Scientist: The target is a MoaB/Mog domain-containing protein from Pleosporineae, possibly one domain of it: MILLRRATLIRNSISRATIHHTSARRQDKVMASVLFMGIGGDDPSLQLTPNVSSQELNAAIDKGSQSLTDAGYKVTLFLPPMMDGIAALEKELQLNKHDLVLVGAGIRLLPNHTPYFEGIINTVLKYNPGQRFAFNASLESTLESVQRVLPL

The starting design is an 83-residue minibinder: SAEKAEYKRKVRKYLRVMKRLKARGRMSPKDLEVHRMLRERARDLLANDEETSAEEYKKAAEETENFIYIQMILDGIEGLMDD

All structures and outcomes here are computed predictions, with no binding measured.

The first trial makes three binder edits: R26->K, D31->Y and N66->L. R26 has no steady contact, D31 hydrogen-bonds to target S53 near the like-charged E56, and N66 hydrogen-bonds to the backbone of target L46. These edits would impair predicted recognition. True?

Colleague: Not true; predicted recognition improves greatly, and this becomes the template, the running best on which edits are made. K26 makes no steady contact, Y31 in helix 2 rests against target E56, and L66 in helix 3 meets target L46 and L48. Removing repulsion and covering exposed leucines could both help, though this trial cannot separate them.

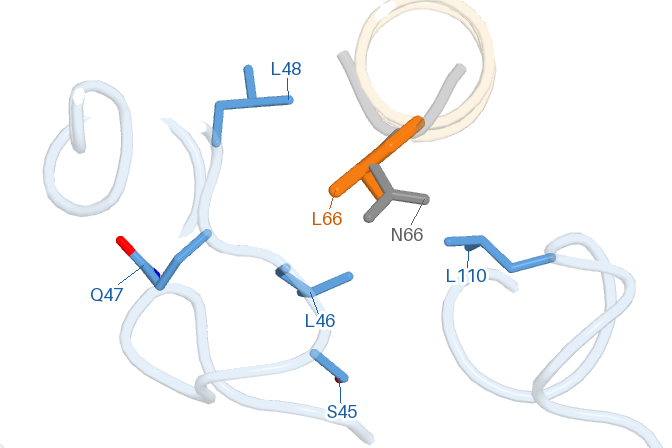
N66->L near target S45, L46, Q47, L48 and L110, with the old side chain gray, the new one orange and target residues blue. Each close-up shows one of several predicted models, with close polar atoms joined by dashes; some don't hold up in repeat predictions, and the text doesn't count them.

Scientist: The binder's Y69, in helix 3, lies against target L109, L110 and P111. Does Y69->L leave predicted affinity intact?

Colleague: No, predicted affinity drops sharply, so the template keeps Y69. The binder can no longer be placed on the target with confidence. Leucine is hydrophobic too, but this patch probably needs the broad, flat face of a ring.

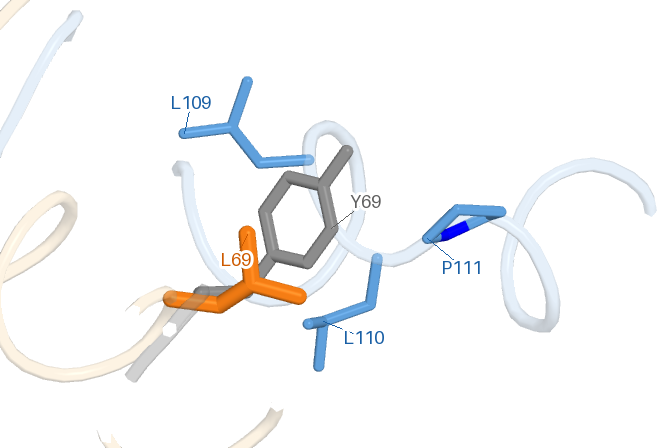
Y69->L beside target L109, L110 and P111.

Scientist: Then categorise Y69->W, against those same three target residues: affinity-enhancing, affinity-reducing or affinity-neutral?

Colleague: Affinity-reducing in the prediction, and the template stands. W69 still reaches target L109 and L110 but loses P111, while the binder's I73 loses target G106. The larger double ring may fit less neatly and disturb the next turn of the helix.

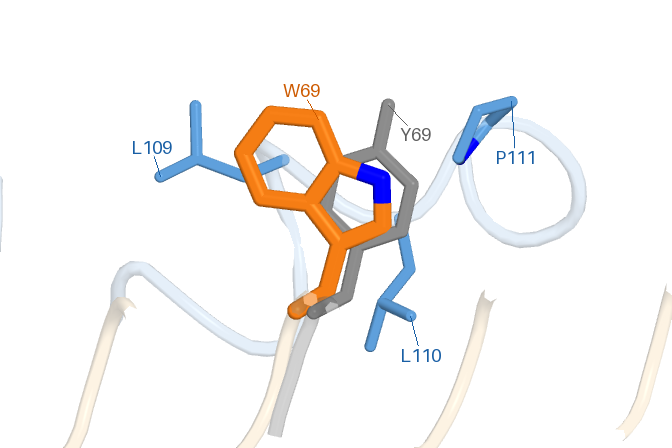
Y69->W beside target L109, L110 and P111.

Scientist: The binder's D75, in helix 3, sits near another negative charge, target E140. Does D75->R make a better or a worse binder?

Colleague: A better binder, as modelled, and it becomes the template. R75 only grazes target E140, so the gain probably owes more to ending the repulsion between two acids than to any close pairing of opposite charges.

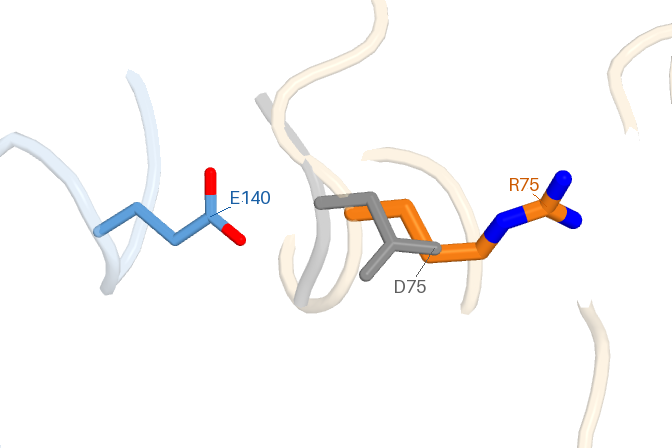
D75->R near target E140.

Scientist: In the binder's helix 3, E63 touches and hydrogen-bonds to target T49, I70 rests on target L48, and R75 grazes target E140. Could E63->L, I70->P and R75->S together boost predicted binding?

Colleague: No, predicted binding falls steeply, and none is kept. No reliable bound arrangement emerges. Proline lacks the backbone hydrogen that a helix uses for bonding, which makes P70 a plausible cause, but the three edits arrive together.

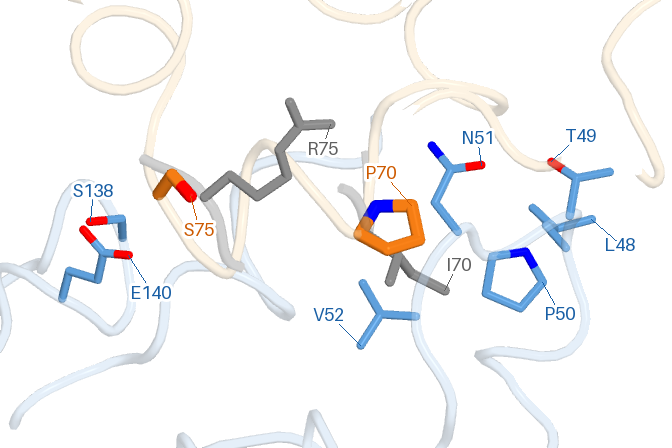
I70->P and R75->S, with target residues including L48, T49, P50 and E140.

Scientist: The binder's L66 now touches target L46, L48 and L110. Reverting it with L66->N would impair predicted recognition. True?

Colleague: True, predicted recognition is badly impaired, so L66 stays. N66 holds on to target L110 alone, and the binder's M37 loses target P50, although its I73 gains target L109. With position 66 now isolated, the likely lesson is that a polar amide covers the target's loop leucines much less well than a hydrophobic side chain does.

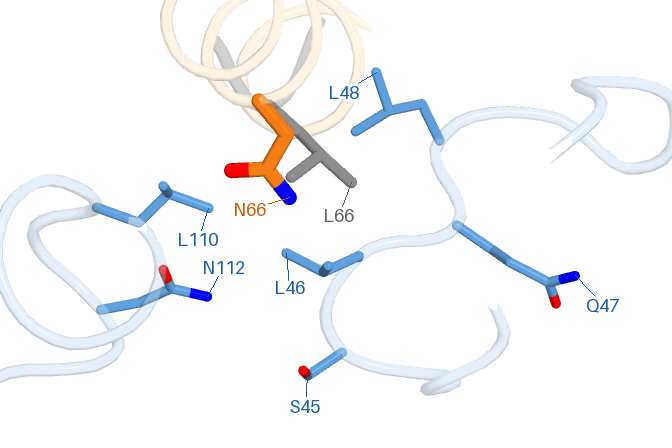
L66->N, with target residues including L46, L48 and L110.

Scientist: The binder's Y31 lies against target V52 and E56. Does Y31->A leave modelled affinity intact?

Colleague: No, modelled affinity drops, and the template retains Y31. A31 has no lasting contact with the target. The binder's R75 gains a salt bridge to target E56, but that apparently cannot replace the surface the ring covers.

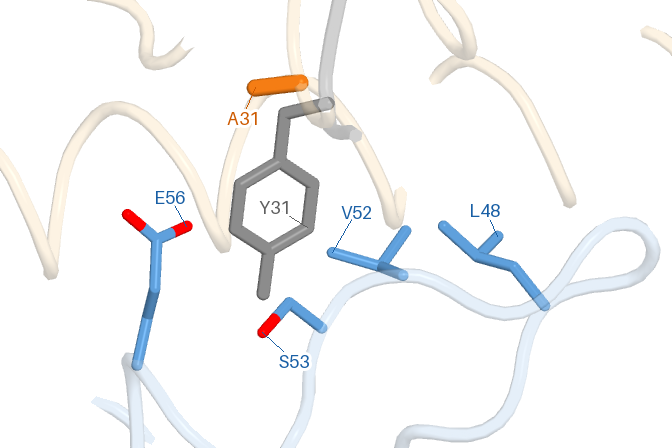
Y31->A near target L48, V52, S53 and E56.

Scientist: How would you categorise the predicted effect of E63->L alone, which replaces the binder glutamate that touches and hydrogen-bonds to target T49?

Colleague: Affinity-neutral in the prediction, so the template is unchanged. L63 settles against target L48 instead, while binder Y31 loses target V52 and binder M37 loses target P50. The hydrogen bond seems dispensable. This also points toward I70->P, R75->S or the combination as the trouble in the earlier triple edit.

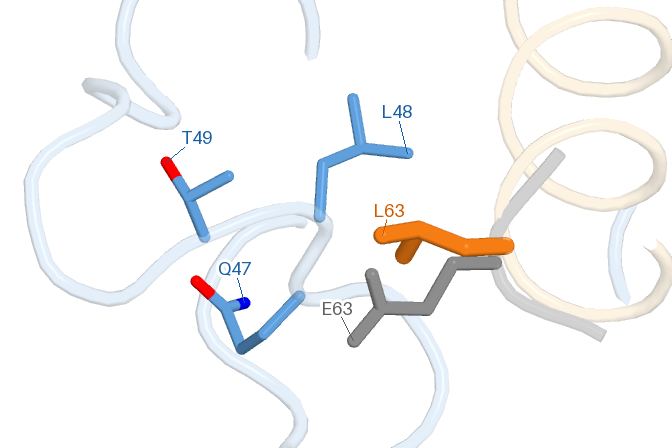
E63->L near target Q47, L48 and T49.

Scientist: The binder's I77 is in the loop after helix 3, with no steady target contact. Would you assess whether I77->G gives a better or a worse binder?

Colleague: A far better binder by prediction, and the new template. G77 makes no steady contact either, but the binder's R75 now forms a salt bridge with target E56 and lies against target E140. The effect looks indirect: glycine allows backbone angles that isoleucine cannot easily adopt, which may let the end of the helix settle.

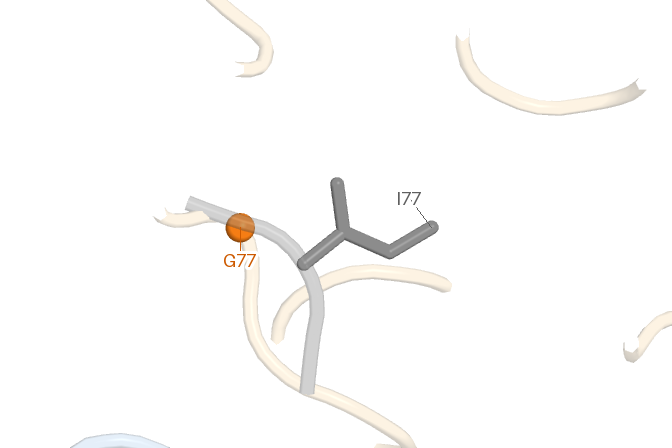
I77->G, with no target residue close enough to be drawn.

Scientist: In this template, the binder's E63 simply rests against target T49. Could E63->S boost predicted binding?

Colleague: No, binding is expected to stay level, and E63 remains. S63 just brushes target L48 and T49. Binder R75 gains a salt bridge to target E140, while binder I70 loses target L46. A long side chain at 63 seems to contribute little.

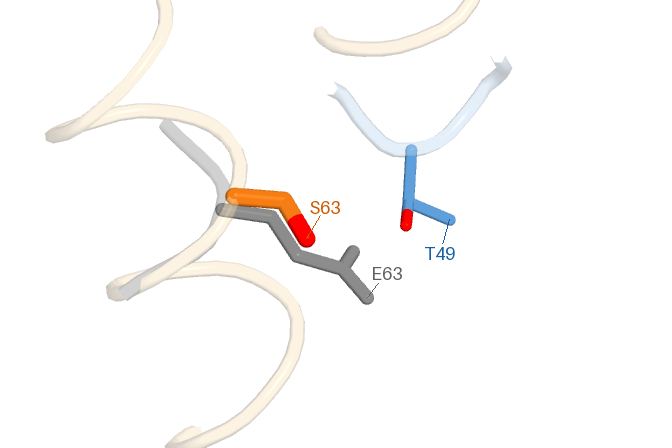
E63->S beside target T49.

Scientist: The binder's V34, in helix 2, sits against target P50. V34->R would impair predicted recognition. True?

Colleague: True, and the predicted loss is large, so V34 stays. R34 finds no steady partner, and binder Y31, M37 and E63 lose target L48, P50 and T49 respectively. A compact hydrophobic group suits a proline ring, whereas a long, charged arginine probably unsettles the fit along this whole target loop.

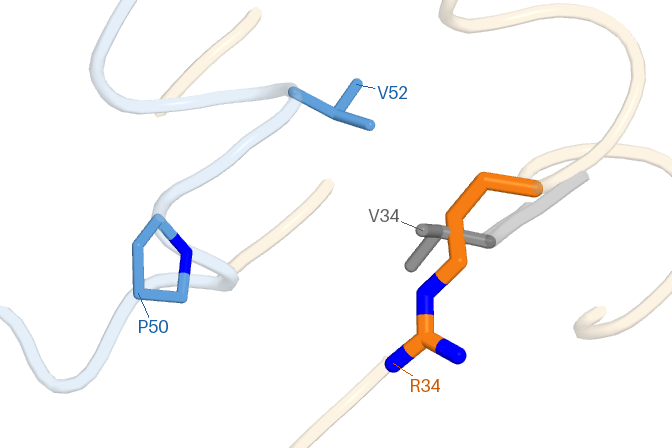
V34->R near target P50 and V52.

Scientist: Binder M37 touches target P50, binder M72 skims target L109, A137 and S138, and binder L74 rests on target L57. Do M37->Y, M72->N and L74->Y leave predicted affinity intact?

Colleague: No, predicted affinity drops a long way, and the template stands. Y37 and N72 keep their predecessors' contacts. Y74 touches target L57 and A60 and hydrogen-bonds to the L57 backbone, while its own backbone bonds to that of target E140. However, binder R75 loses its salt bridge to target E56. The added bulk may shift the binder, though no single edit can be blamed.

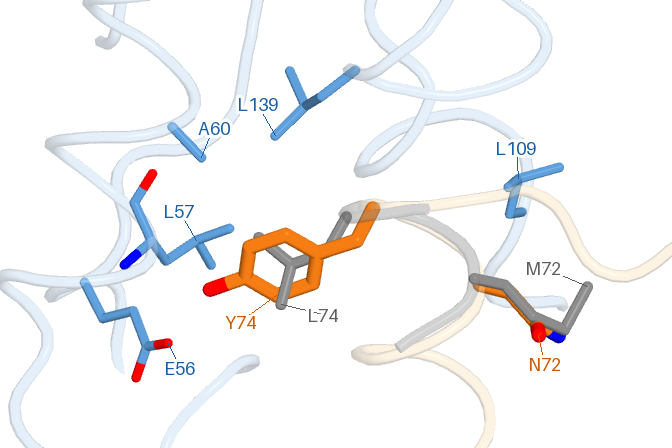
L74->Y and M72->N near target E56, L57, A60, L109 and L139.

Scientist: The binder's S28, in the loop before helix 2, hydrogen-bonds to target E56. Is S28->A predicted to enhance affinity, reduce it or be neutral?

Colleague: It is strongly affinity-reducing, as computed, so S28 stays. A28 hardly reaches target E56, binder Y31 loses target L48, and binder V34 and M37 both lose target P50. Only a hydroxyl is removed, which suggests that its hydrogen bond helps position all of helix 2.

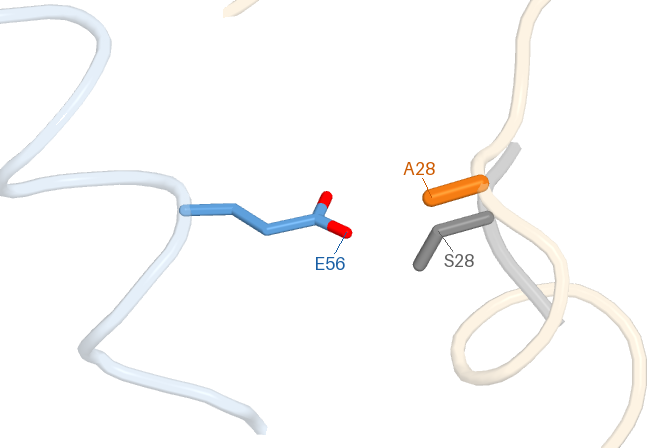
S28->A beside target E56.

Scientist: Binder L38 grazes target T49, binder M72 skims target L109, A137 and S138, and binder R75 bridges to target E56 while touching E140. Do L38->N, M72->E and R75->W make a better or a worse binder?

Colleague: A much worse binder in the prediction, and none is carried forward. The complex is too uncertain for contacts to explain it. Tryptophan cannot form the salt bridge, and E72 adds negative charge on a helix near the target's acids, but either explanation is conjecture.

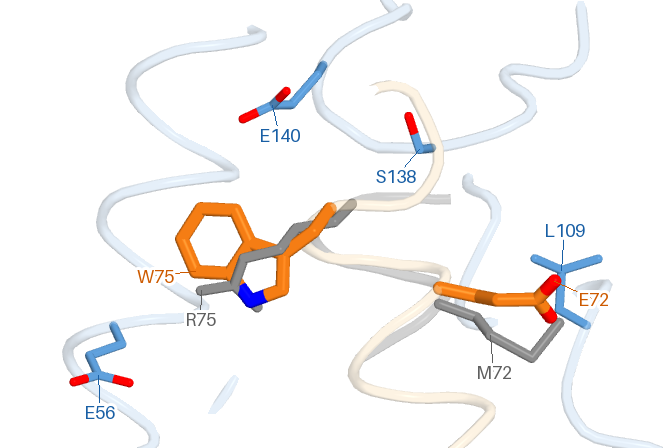
R75->W and M72->E near target E56, L109, S138 and E140.

Scientist: Binder L38 and R75 start from those same contacts, and binder L74 rests on target L57. Could L38->T, L74->T and R75->H boost predicted binding?

Colleague: No, they are expected to reduce it greatly, leaving the template as it is. T38 brushes target N51, T74 gives up target L57 and makes a backbone hydrogen bond with target E140, and H75 touches and hydrogen-bonds to E140. New contacts appear at target S53, but others with target L48, T49 and P50 vanish. The polar gains may not repay the lost hydrophobic packing, though the edits' shares are unknown.

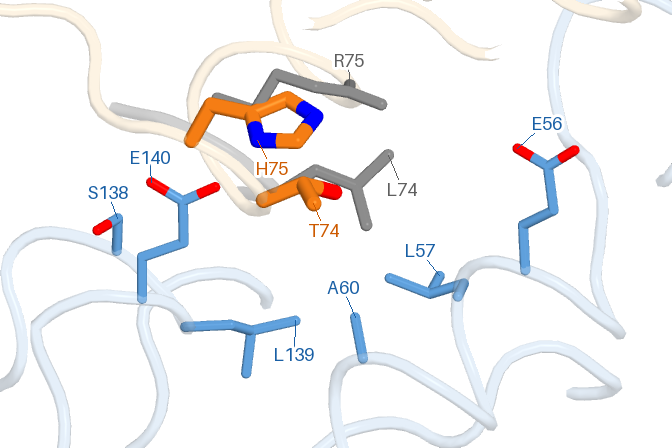
L74->T and R75->H, with target residues including E56, L57 and E140.

Scientist: Take L74->F alone, replacing the binder leucine that touches target L57. It would impair predicted recognition. True?

Colleague: True, predicted recognition suffers severely, and L74 stays. F74 reaches target E56, L57 and A60, with a backbone hydrogen bond to target E140. Yet binder Y31 loses target L48, and binder V34 and M37 lose target P50. The ring may act as a wedge, gaining local contact while displacing helix 2.

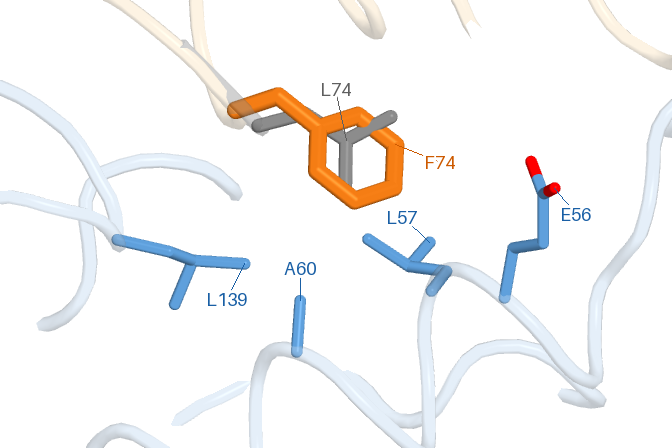
L74->F near target E56, L57, A60 and L139.

Scientist: E63->D shortens the binder side chain lying against target T49 and keeps its charge. Does it leave modelled affinity intact?

Colleague: Yes, modelled affinity is intact, and the template keeps E63. D63 still touches target T49. Since leucine, serine and aspartate all fare about as well as glutamate, this position appears to care little about charge or length.

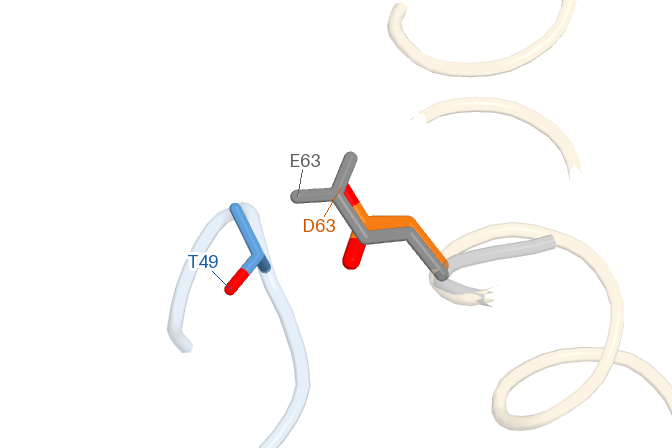
E63->D beside target T49.

Scientist: Categorise Y69->F, which removes the hydroxyl from the binder ring covering target L109, L110 and P111.

Colleague: Affinity-neutral, as predicted, so Y69 remains. F69 covers the same target residues. Given the losses with leucine and tryptophan, the six-membered aromatic ring seems to be what matters, and the hydroxyl looks optional.

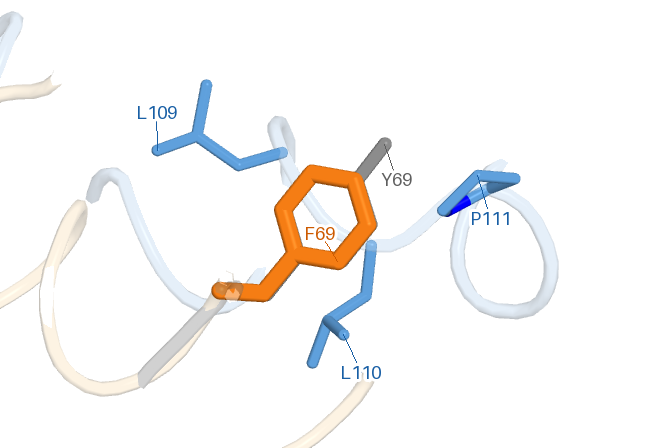
Y69->F beside target L109, L110 and P111.

Scientist: In the binder's helix 3, A61 has no steady contact, E63 touches target T49, and R75 bridges to target E56 and touches E140. Do A61->V, E63->D and R75->H give a better or a worse binder?

Colleague: Neither; predicted binding stays comparable, and the template stands. V61 makes no steady contact, D63 keeps target T49, and H75 touches and hydrogen-bonds to target E140. Binder K26 gains a salt bridge to E140, perhaps offsetting the one lost with arginine. Histidine is tolerated here, which casts more suspicion on the threonines in the earlier trial containing R75->H.

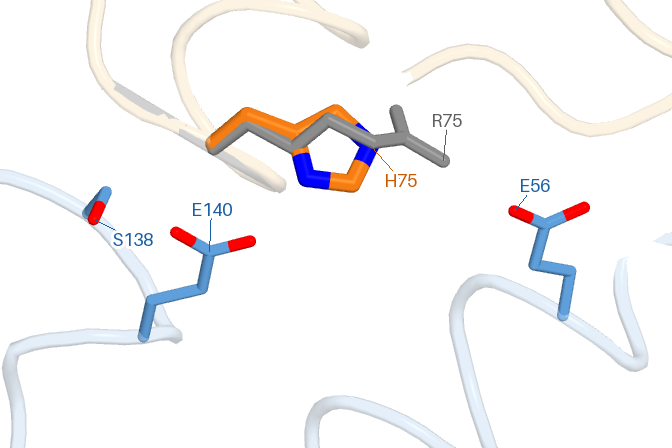
R75->H near target E56, S138 and E140.

Scientist: Which design comes out best overall?

Colleague: The template carrying R26->K, D31->Y, N66->L, D75->R and I77->G. It is predicted to be far better than the start, with a confidently modelled interface. Its sequence is: SAEKAEYKRKVRKYLRVMKRLKARGKMSPKYLEVHRMLRERARDLLANDEETSAEEYKKAAEETELFIYIQMILRGGEGLMDD

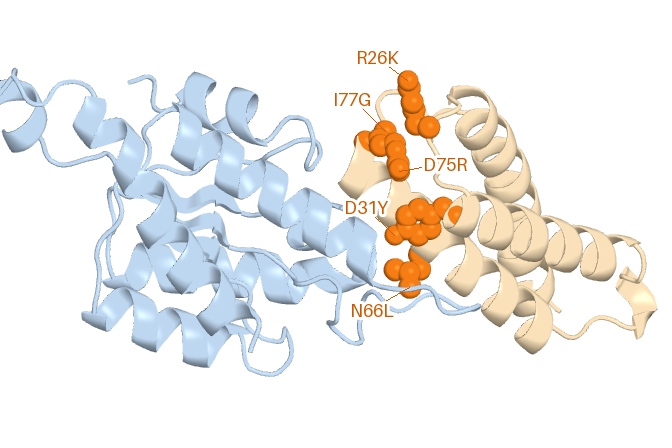
The whole final complex, with the target pale blue, the binder pale orange and side chains that differ from the start as orange spheres.

Scientist: So what does this target want from a binder?

Colleague: The predictions favor closely sized hydrophobic side chains on two helices. On the binder's helix 3, that means leucine at 66 for target L46 and L48, tyrosine or phenylalanine at 69 for target L109, L110 and P111, and leucine at 74 for target L57. Binder F67 and I70 also cover target L48, and binder I73 meets target A105, G106 and L139, though no trial isolates these three.

Around the binder's helix 2, they favor serine at 28 to hydrogen-bond with target E56, tyrosine at 31 across target L48, V52 and E56, and a compact valine at 34, which shares target P50 with binder M37. Near the target's acidic E56 and E140, they favor arginine at binder position 75, with histidine tolerated in one combination, and glycine in the loop at 77. Binder position 63 accepts varied chemistry.

They argue against an acid at binder position 75, asparagine at 66, arginine at 34, alanine at 28 or 31, leucine or tryptophan at 69, a bulky ring at 74 and, probably, proline within helix 3. Extra contact at one position seems to be worth little if it disturbs the fit of the other helix.